The binder covers a surface of a YbaB/EbfC DNA-binding family protein where a long helix runs beside a strand. Small and hydrophobic side chains line the middle of this patch, and acidic ones cluster at both ends.

The target sequence: MYGNSPIGDESTAEELTPQQRQNLREGLSRVASRTRELLPGEFVVGSEIVPSTSGPRATVAVQPPVGRVVSADYSPEGDVDISPEERDDIATGLAASAALQVKDAMSDDDEPTAK

The starting binder, an 84-residue helical miniprotein: LSPREVYLIYRRLLLSFVRRKARSPKARREALAVLREFEAEGRRILAAAEAAGYSPAAVERAKARLFRIYLDSHMRMIRIFKRQ

The predicted pose of the binder on its target:
């Protein structure tokens, strides 16, 4: 029996305090809600904070009824608070990209690839 | 949509975002630098699709990459405007 366990990479770039994690989670939830308001009900919007080797990874994602998932990664570079203005801007960018995915997916079968 | 059409739509959205949100010459310069980086990468993506003869796989790769760099650029601009 080997006596030593290998030590994996235990470093994370940044750790969030419990309050910072809660603030970030609430902010992402508001972004997701705002994004749902900008899109028809067939779009599914979710948010998530996932640990990563570079620190916590915060994501808001939109699954259109057709086409690829669209996601925005929020990297909390020392500021985990998402302001109302920032929330609206993120949501608008997500919605615009998700809408373009649907437009693209609906048009691909009928038009030749041009340039 | 062609990859070029996707690129042009996203470029317009980013430029419109800068015009609407920048409140200082410094923030405008920084956000326009992000737009220039988007344009440079977008042109490389379009060139790669052309080099691959616009095969269906190459077209899908180009569009997927354009969607990704659009949101990345948009998020970078948001951070600039947050601290302006």

All structures and outcomes here come from a prediction model rather than measurement, so real binding may differ. Each mutant edits the binder and is compared with the parent sequence, the best design up to that point.

## Mutant 1

What do V6I and L71M do together?

Result: The mutant is predicted to bind more tightly. In the binder's first helix, V6 only grazes target L100, whereas I6 rests against target D104. In its third helix, flexible M71 keeps target L94 and trades V70, S71 and S97 for A72 and G93. Either edit could be responsible, and both carry forward.

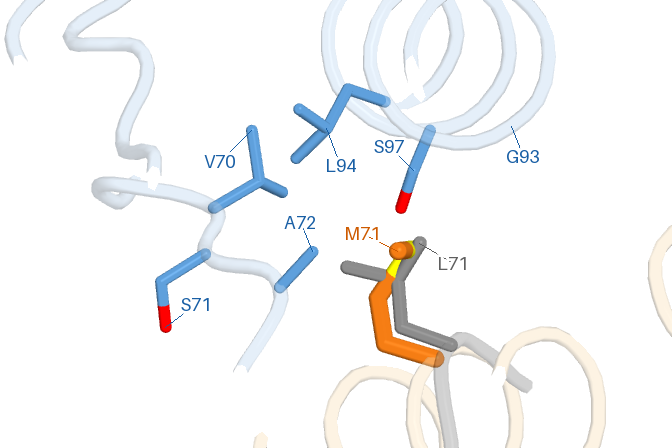
L71M near target A72, G93 and L94, with the old side chain gray, the new one orange and target residues blue. Each close-up shows one of several predicted models, with close polar atoms joined by dashes; a bond that most other predictions lack is treated as absent in the text.

## Mutant 2

How do Y10W and K82P fare?

Result: Predicted binding is far weaker. The binder shifts pose, and position 10 leaves target S97 and L100 for L38, L39 and A95. Proline, a poor helix former, also removes K82's salt bridges to target D79 and E86.

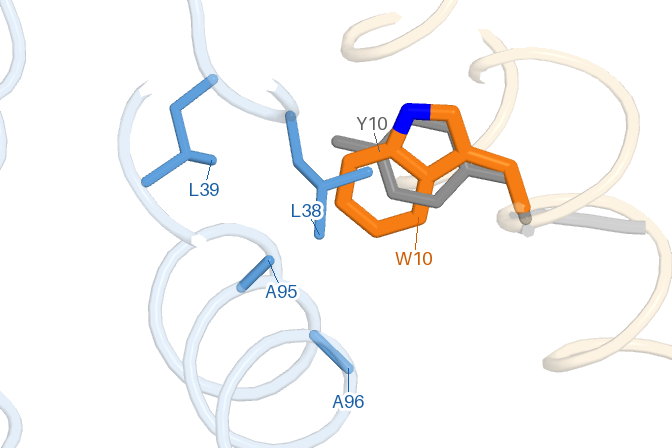
Y10W near target L38, L39 and A95, with the old binder overlaid on the new pose.

## Mutant 3

What about F17W with K63Y?

Result: A large predicted loss. W17 still lies against target D89, while Y63 replaces a salt bridge to target D104 with a hydrogen bond. The missing charge may matter, as may tryptophan's bulk.

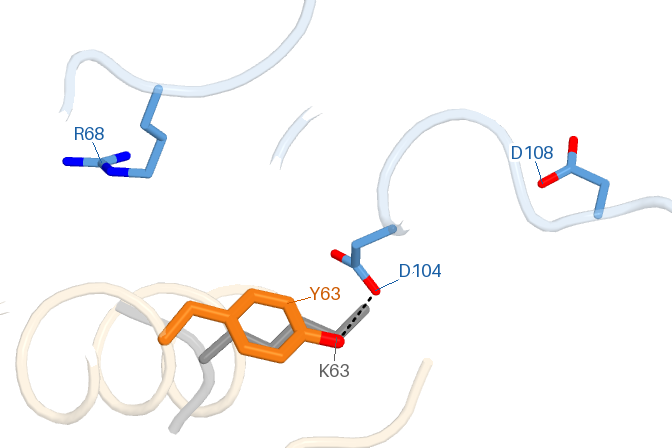
K63Y beside target R68, D104 and D108.

## Mutant 4

What does I78K do?

Result: Binding is predicted to be much weaker. I78, in the third helix, nestles among target E86, D89 and I90. Lysine might seem suited to those acids, but no reliable pose emerges, suggesting that the site needs nonpolar packing.

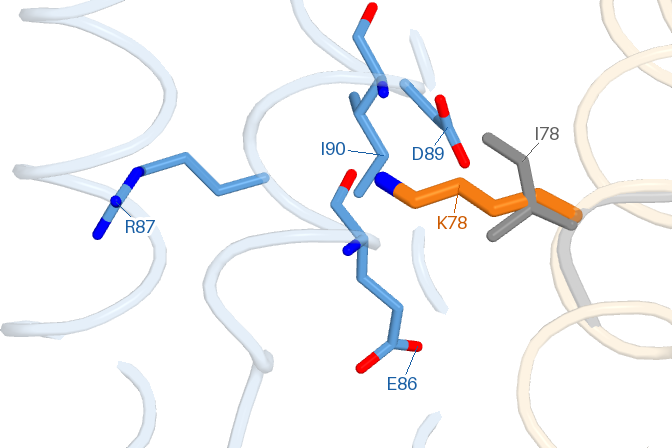
I78K overlaid on the parent pose, near target E86, D89 and I90.

## Mutant 5

What follows from R4Q and F17R?

Result: Predicted binding drops sharply. Q4 removes a positive charge near target K115, and R17 adds a salt bridge to target D89. Both look favorable, and although binder K21 stops resting on target E85, the contacts offer little explanation.

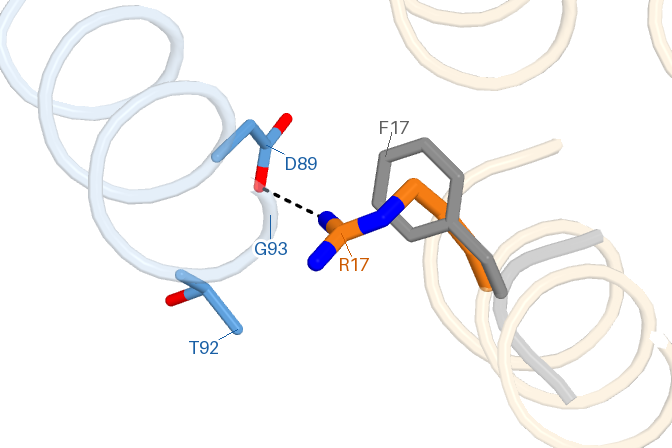
F17R beside target D89, T92 and G93.

## Mutant 6

How does L13F pair with Y54G?

Result: The pair brings a large predicted loss. L13, in the first helix, only brushes target A96, while the larger F13 meets target T92 in an altered pose. Binder loop position 54 has no lasting contact before or after.

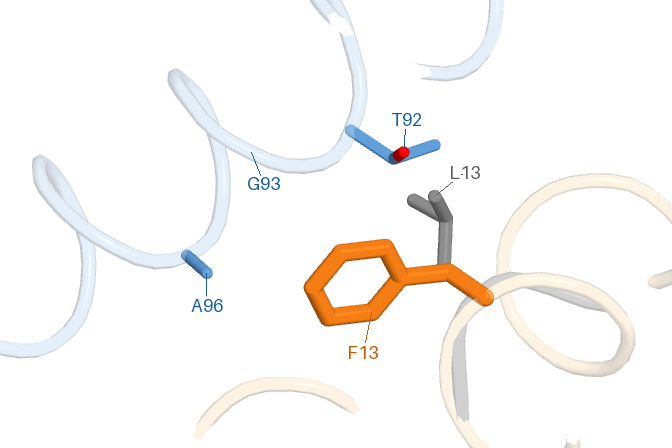
L13F near target T92 and A96, with the old binder overlaid on the new pose.

## Mutant 7

What happens with S2V?

Result: The mutant is predicted to bind far more weakly. S2, in the binder's opening loop, just skims target T113 and K115, yet valine leaves the pose uncertain. Such light contacts do not explain the effect.

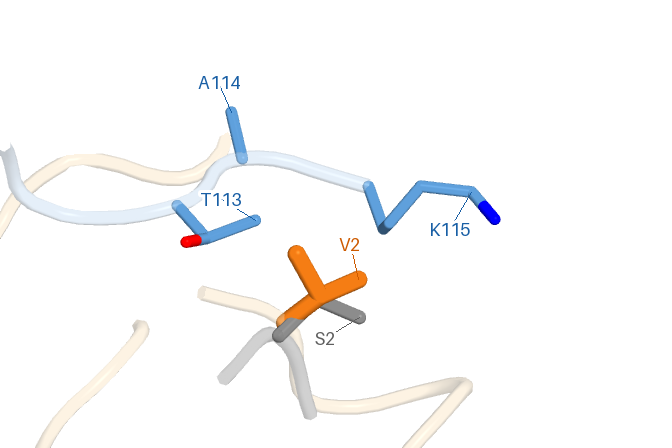
S2V overlaid on the parent pose, near target T113 and K115.

## Mutant 8

What do K63F and F67K change?

Result: Predicted binding is much weaker. In the parent sequence, K63 pairs with target D104, and F67 covers target V70, S97 and Q101. With charge and ring exchanged, the binder has no dependable placement, and either edit could be the cause.

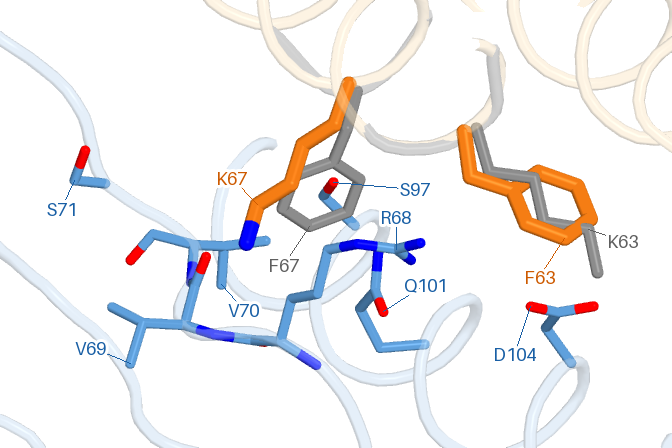
K63F and F67K overlaid on the parent pose, near target V70, Q101 and D104.

## Mutant 9

How about R4M and R23M?

Result: A steep predicted loss. The pose becomes unreliable, and methionine cannot keep the salt bridge from binder loop residue R23 to target E85. That may outweigh any relief of repulsion between R4 and target K115.

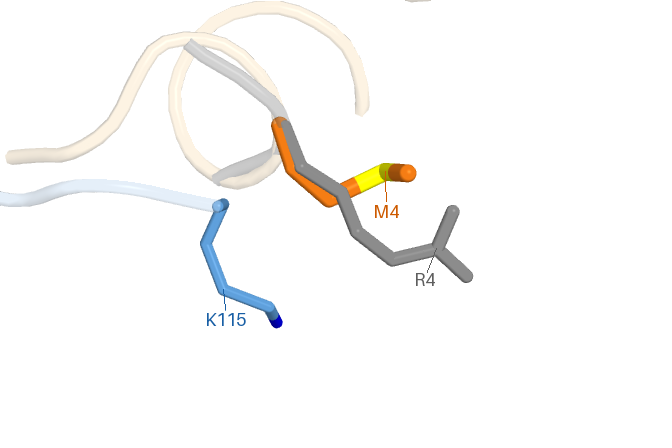
R4M overlaid on the parent pose, near target K115.

## Mutant 10

What comes of L1N with M75W?

Result: Binding is expected to weaken greatly. L1 lies against target K103 and D104, and M75 fits among target A72, Y74 and I90. The mutant finds no convincing pose, perhaps because asparagine packs less well or tryptophan crowds its site.

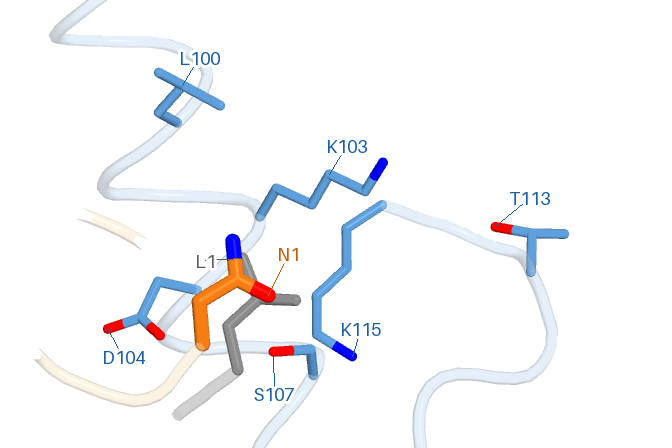
L1N near target K103, D104 and S107.

## Mutant 11

How do A64D and I78W perform?

Result: The predicted loss is large. A64 touches target R68, so aspartate could in principle form a salt bridge, but no clear pose emerges. Tryptophan may fit poorly in I78's place beside target I90.

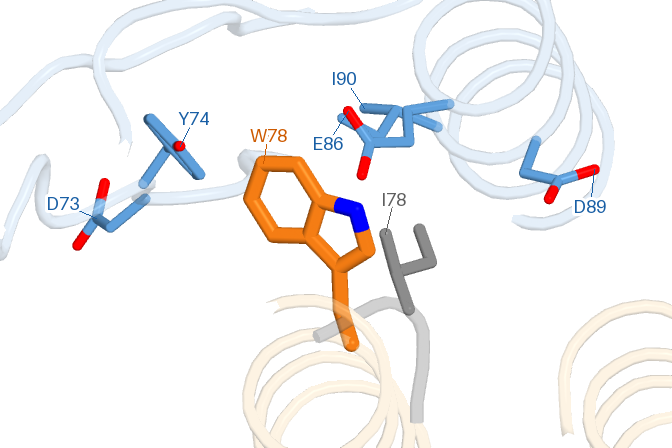
I78W among target E86, D89 and I90.

## Mutant 12

What if S2L accompanies I78T?

Result: Predicted binding falls a long way. Threonine keeps isoleucine's branching but brings a smaller, polar group to target I90, and the pose is unresolved. Binder position 2 is also sensitive alone, so the blame cannot be divided.

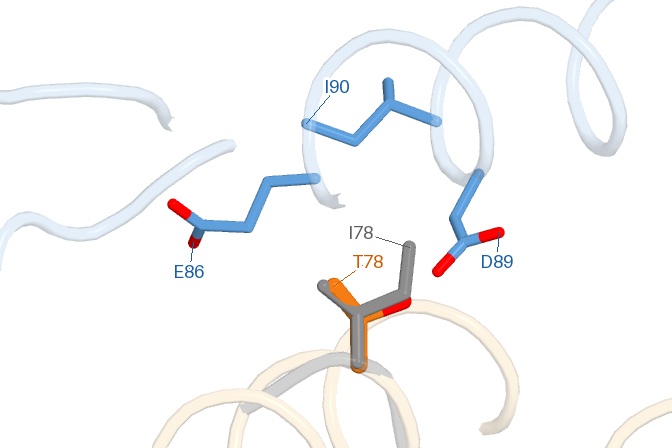
I78T overlaid on the parent pose, near target E86, D89 and I90.

## Mutant 13

What does L13F do alone?

Result: This mutant is predicted to bind much more weakly. F13 presses on target T92 and A96, and the pose changes even without Y54G. The ring probably needs more room than the target helix allows.

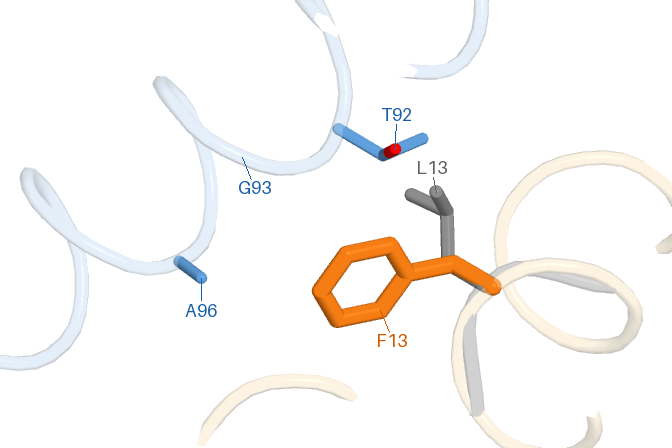
L13F near target T92, G93 and A96, with the old binder overlaid on the new pose.

## Mutant 14

How does I78V compare?

Result: It gives a large predicted loss. Valine is just one carbon smaller, yet the binder no longer docks reliably. Packing against target E86, D89 and I90 seems to depend on shape as well as hydrophobicity.

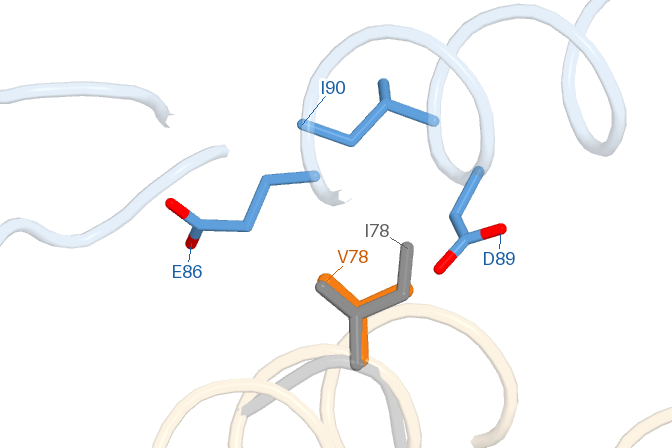
I78V overlaid on the parent pose, near target E86, D89 and I90.

## Mutant 15

What about I6V with R79G?

Result: Predicted binding is stronger. The restored V6 gives up target D104 and grazes L100, while G79 drops a salt bridge to target E77. Elsewhere, binder Y10 gains a hydrogen bond to target Q101 and L13 settles on target A96, though K21 loses its packing on target E85. A subtle reseating may explain the gain, but neither edit is isolated. Both carry forward.

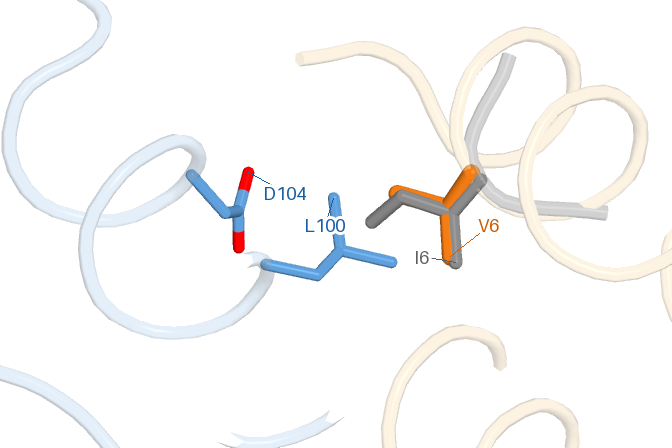
I6V near target L100 and D104.

## Mutant 16

What do L1T and M75N do?

Result: They cause a large predicted loss. L1 lies along target K103, D104 and S107, and M75 against target Y74 and I90. Two shorter, polar replacements leave the pose in doubt, plausibly through lost packing.

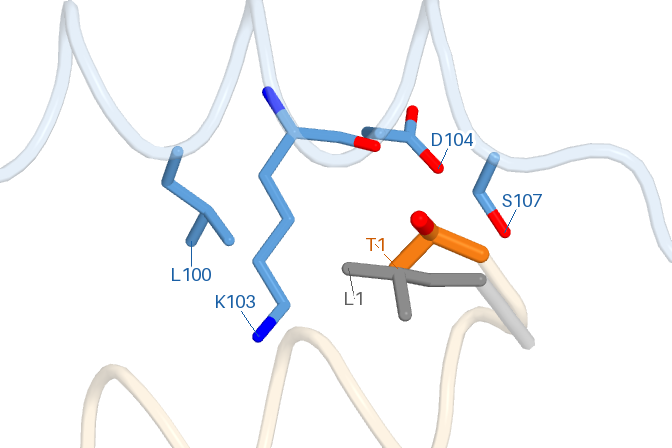
L1T overlaid on the parent pose, near target K103, D104 and S107.

## Mutant 17

How does V6K fare?

Result: Predicted binding is far weaker. K6 reaches target L100 and forms a salt bridge with D104, but binder Y10 loses its hydrogen bonds to target S97 and Q101 and its packing on S97. The new ion pair seems to cost more than it provides.

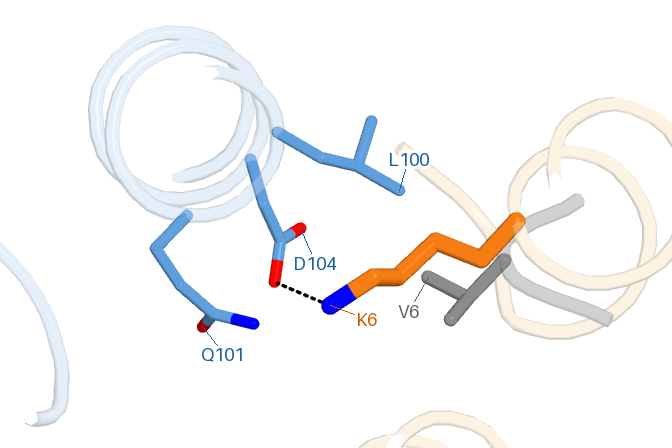
V6K beside target L100, Q101 and D104.

## Mutant 18

What happens with F67Q?

Result: A predicted gain. F67 rests on target V70, S71 and S97. Q67 keeps the V70 contact and adds hydrogen bonds to target Q101 and the backbone of V69, so an amide appears to suit this partly polar spot. Binder A64, M71 and M75 also pick up target R68, G93 and A72, respectively, although Y10 loses its bond to target Q101. The edit is kept.

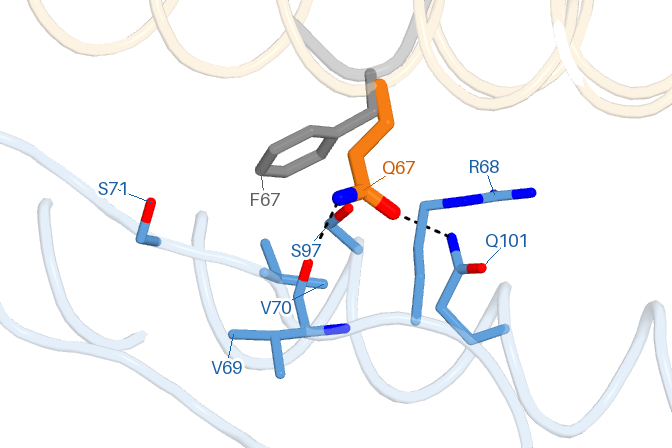
F67Q among target V69, V70 and Q101.

## What this target wants

The best design carries F67Q, L71M and R79G, and is predicted to bind far more tightly than the start: LSPREVYLIYRRLLLSFVRRKARSPKARREALAVLREFEAEGRRILAAAEAAGYSPAAVERAKARLQRIYMDSHMRMIGIFKRQ

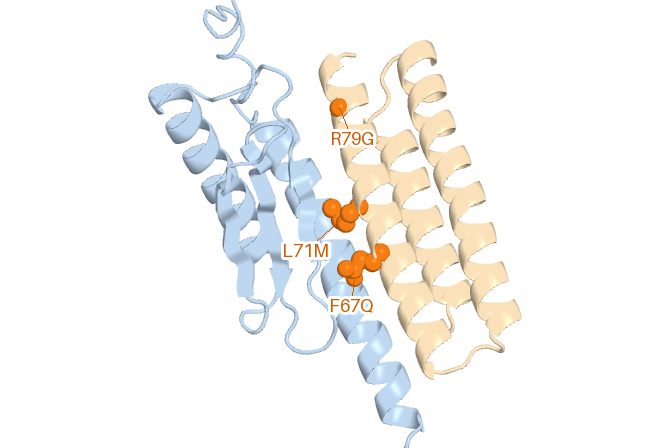
The final complex, with the target pale blue, the binder pale orange and side chains that differ from the start as orange spheres.

The predictions favor a closely fitted hydrophobic center on the binder's third helix: M71 against target A72 and L94, M75 against target Y74 and I90, and I78 against target D89 and I90. The evidence is clearest for isoleucine at 78, where even valine is costly. Beside this center, they favor hydrogen bonding, from Q67 to target V69 and Q101 and from Y10 to target S97.

At the acidic ends, the favored design keeps its lysines: K21 for target E85 and D89, K63 for target D104, and K82 for target D79 and E86. None is tested alone.

The predictions argue against a ring at binder position 13, a hydrophobic replacement for S2, and lysine at 6 or 78. An added salt bridge is no guarantee of stronger predicted binding, especially when neighboring contacts are lost with it.